# Shaping a nanobody against a cyanobacterial toxin

The target is a toxin from Cyanophyceae, or possibly one domain of it.

Target sequence: MNQVFKRPLAETDLDEIWDYIAEDSPERAANFLRKLYTKMQILVASPNIGRKRDELAPGLRSFPYGNYVIFYVPTENGIDVVRVLQGSRDVEQVFQSTEDKAETE

Starting nanobody: QLQLVESGGGLVQAGGSMRLSCAASRNTVGDRMGWHRQAPGKQRELVAKIHRGSTSYADSVKGRFTISRDNTKNTVYLQMNSLKVEDTAVYYCAAFDIDLAAVYWGQGTQVTVSS

A model of the two together, with the target as the first chain:
Amino acid sequence: MNQVFKRPLAETDLDEIWDYIAEDSPERAANFLRKLYTKMQILVASPNIGRKRDELAPGLRSFPYGNYVIFYVPTENGIDVVRVLQGSRDVEQVFQSTEDKAETE
Amino acid sequence: QLQLVESGGGLVQAGGSMRLSCAASRNTVGDRMGWHRQAPGKQRELVAKIHRGSTSYADSVKGRFTISRDNTKNTVYLQMNSLKVEDTAVYYCAAFDIDLAAVYWGQGTQVTVSS
Repeated sequence: MNQVFKRPLAETDLDEIWDYIAEDSPERAANFLRKLYTKMQILVASPNIGRKRDELAPGLRSFPYGNYVIFYVPTENGIDVVRVLQGSRDVEQVFQSTEDKAETE
Repeated sequence: QLQLVESGGGLVQAGGSMRLSCAASRNTVGDRMGWHRQAPGKQRELVAKIHRGSTSYADSVKGRFTISRDNTKNTVYLQMNSLKVEDTAVYYCAAFDIDLAAVYWGQGTQVTVSS
């Protein structure tokens, strides 16, 4: 069964994206998230199209959409969405701070 | 599908108070809820929003308006105090389902503040 799982931090990321865009227009925010979710389904069907990012975390891949980047790990049944981060920022710090403990969550 | 029905609007004198209600057709605990308003000739603007107890307000209404929700009644309220003529608008309830990326709007209720 093909599935998109979103880790808790990814869900928080999506809430923040909503808050940012919806200040201007809830309809624009909804349209953006709908298109973003469509990209996640494309990744379920073709999980290897994302760029390998093993330097950030084992098995991690990234795929850009708009000003954001979807960080995910392919699974047997689909993908695990780890984070959805604005592309302008220091992903090394985001993933490095969790490297000393458990998984990126 | 989610239906939203606003009530409580009407005519009020400046300085008065009014409470709007938005009844939802289903449980909205996981949804973002809000009030928007549209004055004649202006674009619709966010007035207040609530998500899991976190609230936010437009600068023009801070300290005068309060958004709240009663999840047992599937209802969101907007308490409007110290009303000004500038608050005259059609007020719309809105809900956002983040999982479906869907926005739902009520029909709107008119608030008219007379001097």

Every structure and binding effect described here is a computed prediction, and none has been measured.

## The edges of the binding loops

Problem: Binder D31, in CDR1, has no lasting target contact, and binder A102, in CDR3, only grazes target R34. What do D31L and A102E do?

Solution: The design outperforms the start in silico and becomes the current lead, the base for further changes. Neither new residue holds a steady contact, so the contacts leave the gain unexplained.

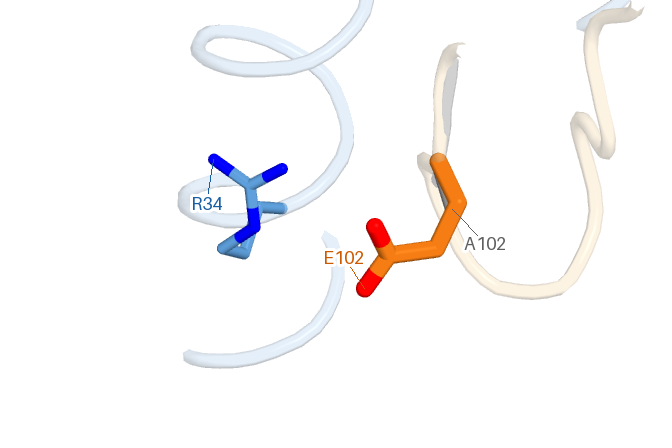
A102E near target R34, with the old side chain gray, the new one orange and the target residue blue. Each close-up shows one of several predicted models, with close polar atoms joined by dashes; the discussion ignores those that don't recur across predictions.

## The salt bridges and the CDR3 face

Problem: Binder K49 forms a salt bridge with target D19, F96 rests on target W18, and A101 lies against target L33, R34 and Y37. How do K49Y, F96V and A101T fare?

Solution: The modelled interaction gets weaker than the current lead's. The binder shifts, losing that bridge and the backbone hydrogen bond from its I98 to target Y37. New contacts elsewhere apparently fail to compensate.

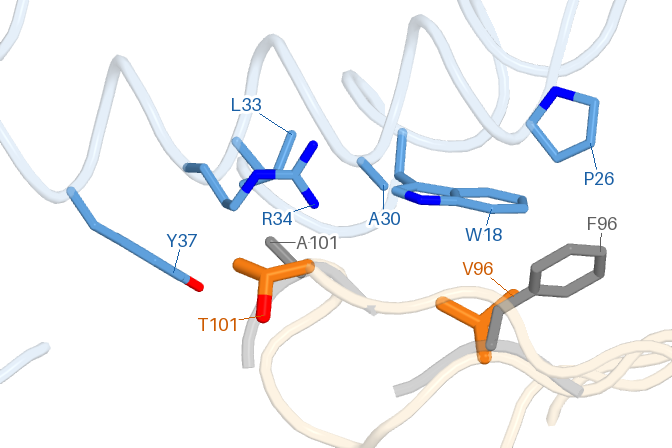
A101T and F96V with target W18, L33, R34 and Y37.

Problem: Binder R32 pairs with target D15 and D19 and touches W18, while binder A101 meets target L33, R34 and Y37. What follows from R32Y and A101R?

Solution: This design underperforms by a wide margin in silico. Tyrosine keeps the contact with target W18 but cannot form the salt bridges. Binder R101 retains only a backbone hydrogen bond to target R34, whose positive charge may repel it.

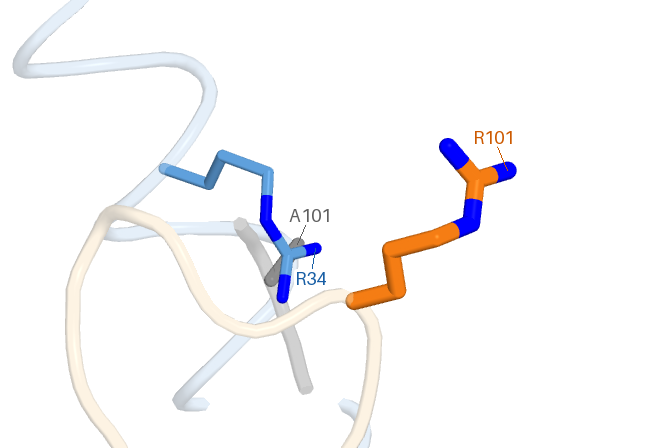
A101R beside target R34, with the old binder laid onto the new pose.

Problem: Binder K49 pairs with target D19, I98 touches target L14 and D15, and A101 sits against target L33, R34 and Y37. What about K49Y, I98N and A101M?

Solution: The modelled interaction gets much weaker. No reliable bound structure emerges, so contacts cannot tell us why.

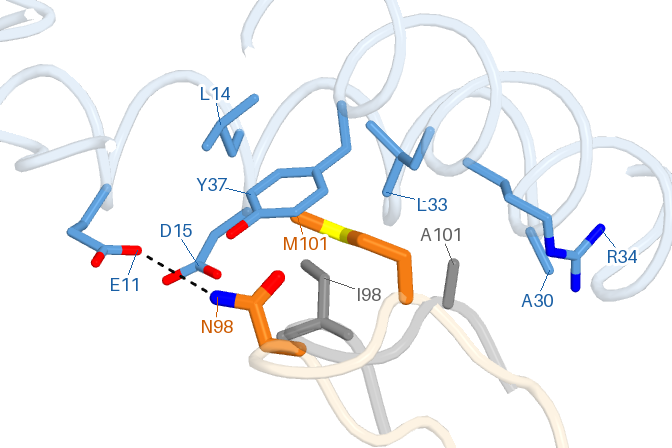
A101M and I98N with target L14, D15, L33, R34 and Y37.

Problem: Binder I98 leans on target L14 and D15, and its backbone bonds to target Y37. What does I98T do alone?

Solution: It underperforms the current lead in silico. Threonine keeps the backbone bond but contacts target W18 and L33 instead. Its hydroxyl probably suits these nonpolar neighbours less well than hydrocarbon does.

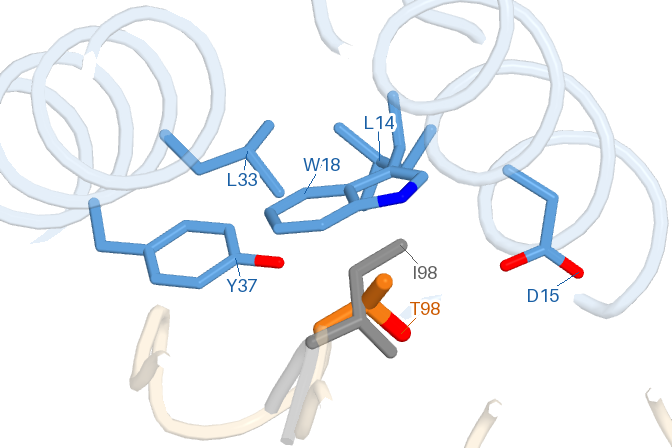
I98T among target L14, D15, W18, L33 and Y37.

Problem: Binder F96 contacts target W18, D99 brushes target Y37, and V103 rests on target W18 and P26. How do F96Y, D99W and V103L compare?

Solution: In silico, the design underperforms heavily. Binder Y96 stays on target W18 and W99 reaches target E11 and L14, but L103 trades target W18 for E27, which binder W105 stops packing against. Three larger side chains may crowd the loop.

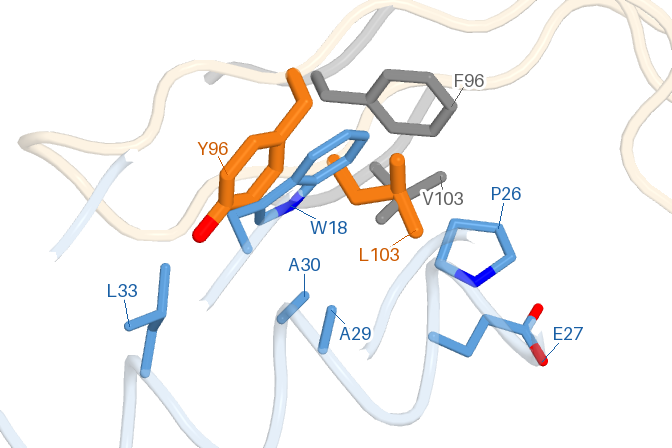
V103L and F96Y with target W18, P26 and E27.

Problem: Binder R32 bridges target D15 and D19, both R32 and F96 touch target W18, and I98 meets target L14 and D15. What comes of R32K, F96L and I98Y?

Solution: A much weaker modelled interaction results. Lysine keeps both bridges but leaves target W18, leucine contacts target W18 and L33, and tyrosine hydrogen-bonds to target D15. With the bridges intact, altered packing is a plausible cause.

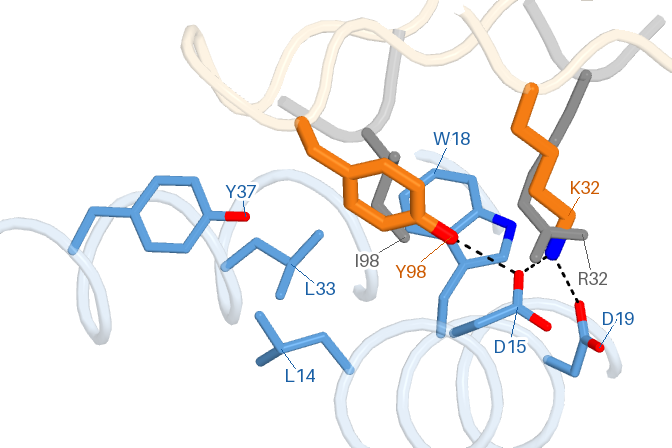
I98Y and R32K with target D15, W18, D19 and L33.

Problem: Binder F96 sits on target W18, I98 on target L14 and D15, and A101 on target L33, R34 and Y37. Where do F96Y, I98V and A101S take the design?

Solution: It underperforms sharply in silico. Its placement on the target is too uncertain to blame any single change.

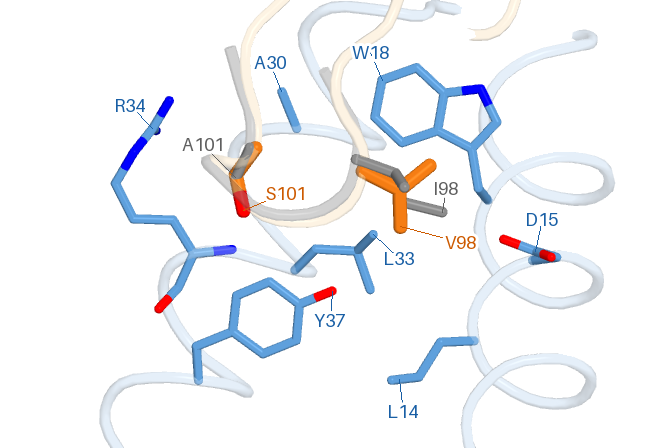
A101S and I98V with target L14, D15, L33, R34 and Y37.

Problem: Binder R32 holds target D15 and D19, F96 meets target W18, and I98 touches target L14 and D15. What happens with R32H, F96S and I98Y?

Solution: The modelled interaction gets far weaker, again without a trustworthy structure. Histidine is mostly neutral and would probably replace arginine poorly between two acids, but its effect is not isolated.

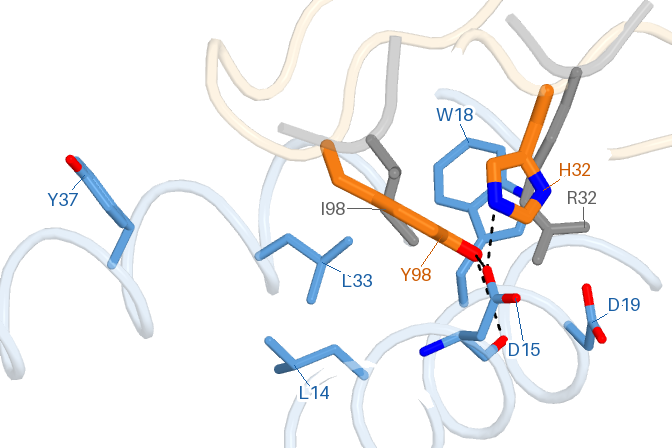
I98Y and R32H with target L14, D15, W18 and D19.

## The patches at target R34 and W18

Problem: Binder A101 nestles against target L33, R34 and Y37, and V103 against target W18 and P26. What do A101Y and V103I bring?

Solution: The pair greatly underperforms the current lead in silico. Tyrosine keeps alanine's partners, but isoleucine loses target W18, and binder I98 loses its backbone bond to target Y37. The added bulk may displace CDR3.

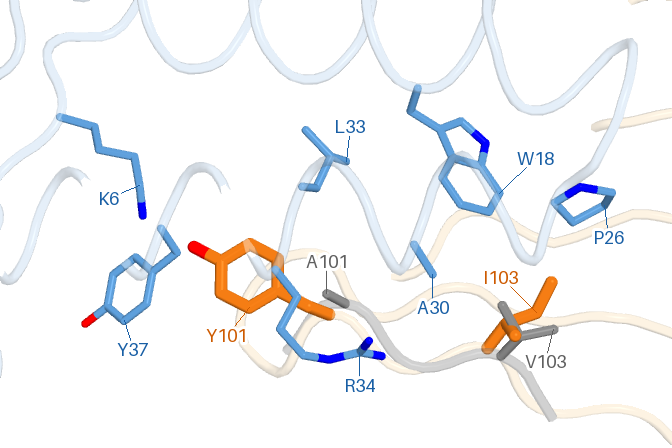
A101Y and V103I with target W18, P26, L33, R34 and Y37.

Problem: Binder A101 touches target L33, R34 and Y37, and bonds to R34 through its backbone. How does A101V fare alone?

Solution: The modelled interaction gets much weaker. Valine keeps these contacts and adds target A30, so lost contacts are not the explanation. Its branched side chain may fit poorly where the backbone runs so close to the target helix.

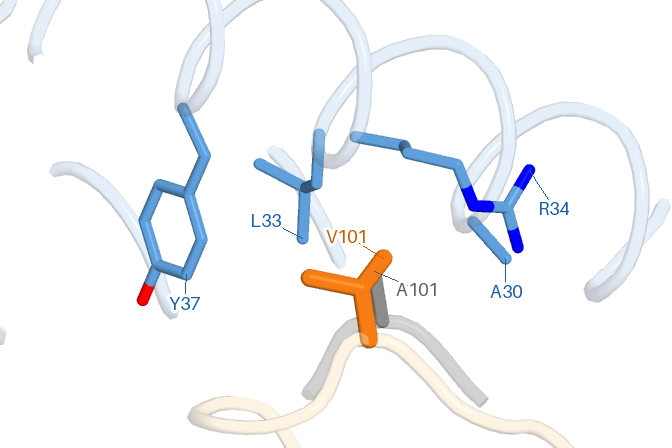
A101V against target A30, L33, R34 and Y37.

Problem: The ring of binder F96 lies against target W18. What happens when F96G removes it?

Solution: This design outperforms the current lead in silico and replaces it. Glycine hardly reaches target W18, while binder framework residue H36 now meets target P26. The ring may have fitted awkwardly, since that H36 contact also appears in losing designs and is unlikely to be the whole reason.

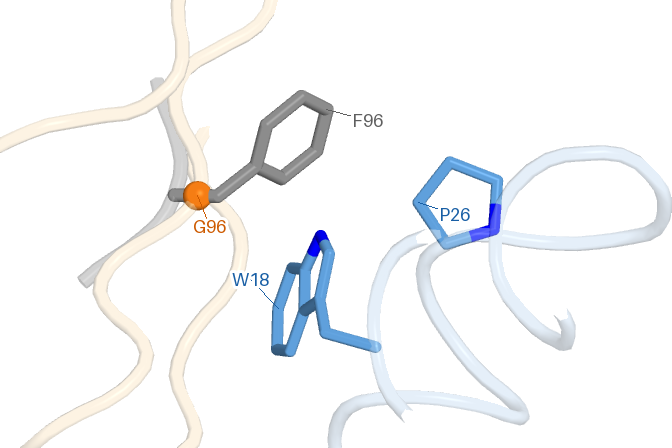
F96G near target W18 and P26.

Problem: Binder A101 still sits against target L33, R34 and Y37. What does A101D do?

Solution: The modelled interaction gets far weaker, and no dependable binding arrangement is found. Despite the nearby target arginine, burying a charge in this snug spot is probably costly.

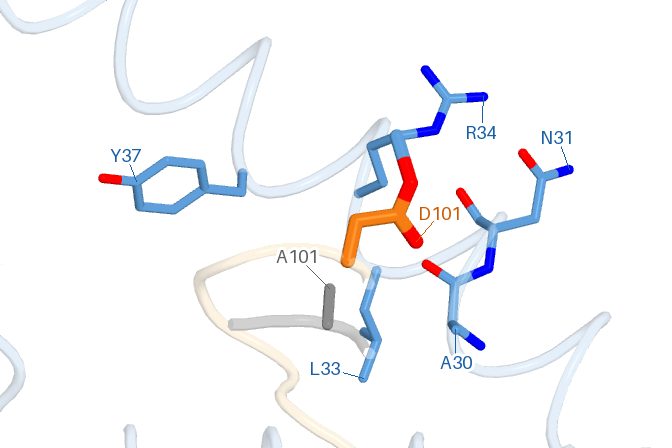
A101D with target A30, N31, L33, R34 and Y37.

Problem: Binder G96 only skims target W18. What is the effect of G96N?

Solution: Asparagine underperforms glycine in silico. It settles against target W18, while binder R32 loses its contact with that ring, possibly a poor exchange.

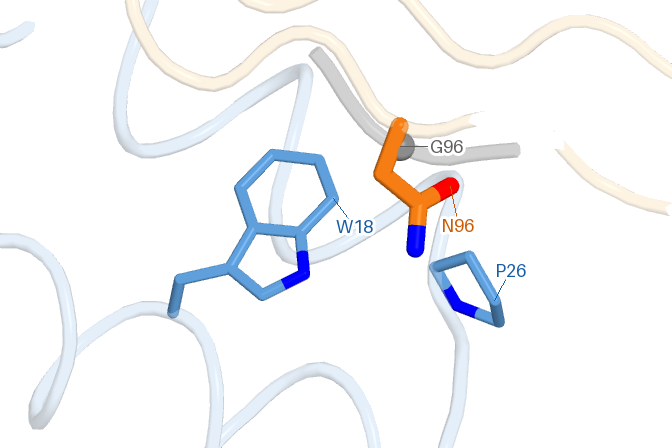
G96N near target W18 and P26.

Problem: Binder G96 skims target W18, I98 now contacts target D15, W18 and L33, and E102 grazes target W18, A30 and R34. How do G96E, I98V and E102S fare?

Solution: The modelled interaction gets stronger, making this the current lead. Binder E96 hydrogen-bonds to target W18 and lies against both it and P26. Valine keeps target W18 and the backbone bond to Y37, and serine makes only glancing contact. Glutamate's bond, presumably to the tryptophan NH, may outweigh the packing lost by binder R32 and W105, though the three changes cannot be separated.

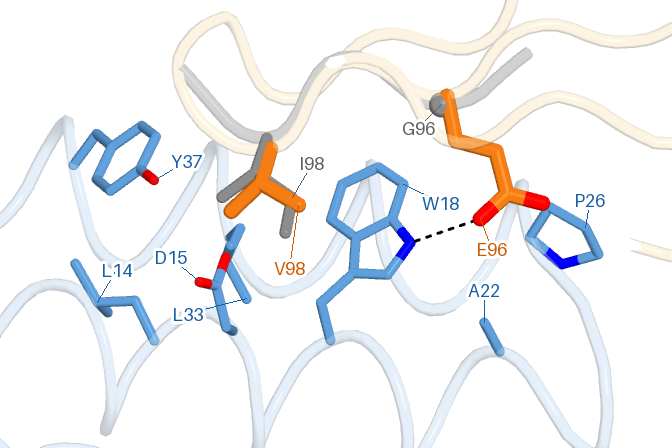
I98V and G96E with target D15, W18, P26, L33 and Y37.

Problem: Binder E96 bonds to target W18 and touches P26, while binder S102 brushes target W18 and A30. What do E96F and S102V do?

Solution: The design underperforms by a large margin in silico, so the current lead stays. Phenylalanine touches target W18 without the hydrogen bond or the P26 contact, and valine finds no steady partner. That fits the earlier gain from removing this ring, although S102V may contribute.

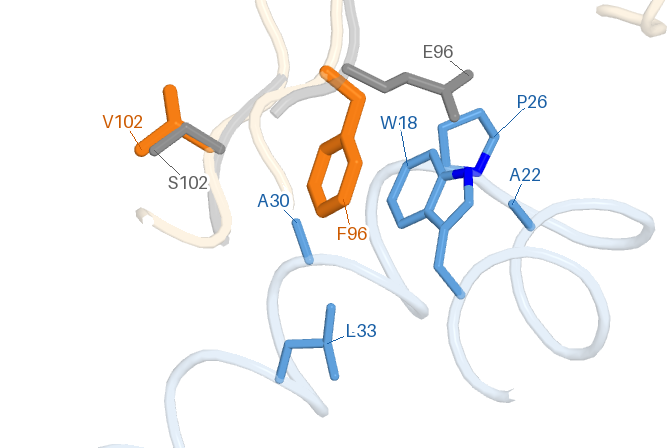
E96F and S102V with target W18, P26 and A30.

## The whole interface

The best design overall carries D31L, F96E, I98V and A102S relative to the start. It far outperforms the start in silico, and its interface is predicted with confidence.

Final nanobody: QLQLVESGGGLVQAGGSMRLSCAASRNTVGLRMGWHRQAPGKQRELVAKIHRGSTSYADSVKGRFTISRDNTKNTVYLQMNSLKVEDTAVYYCAAEDVDLASVYWGQGTQVTVSS

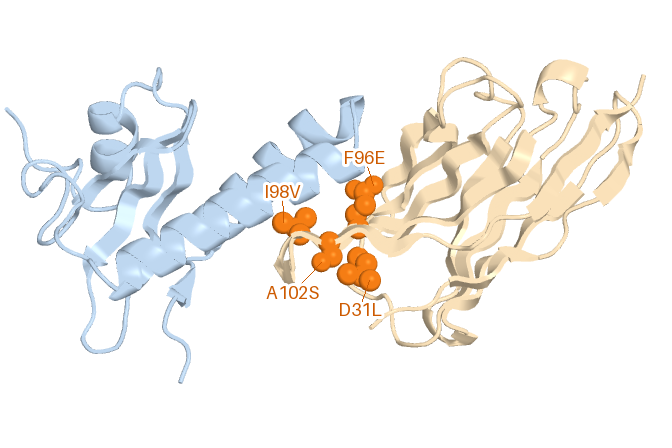
The final complex, with the target pale blue, the binder pale orange and side chains that differ from the start as orange spheres.

The predictions favor a binder whose CDR3 fits closely around target W18. At binder position 96, they favor glutamate, as modelled alongside V98 and S102, where it can hydrogen-bond to that tryptophan. Merely touching the ring seems insufficient, since glycine outperforms both phenylalanine and asparagine in silico. Binder position 98 suits a branched nonpolar residue, isoleucine or valine, with its backbone bonded to target Y37. Binder position 101 favors alanine against target L33, R34 and Y37, and every design that replaces it underperforms.

Around this core, the favored binder keeps R32 paired with target D15 and D19, V103 against target W18, P26 and E27, H36 on target P26, and W105 hydrogen-bonded to target E27, although none of these is changed alone. The predictions argue against bulk or charge at binder position 101, polar threonine at 98 and, more tentatively, losing the positive charge at 32 or enlarging several CDR3 side chains at once.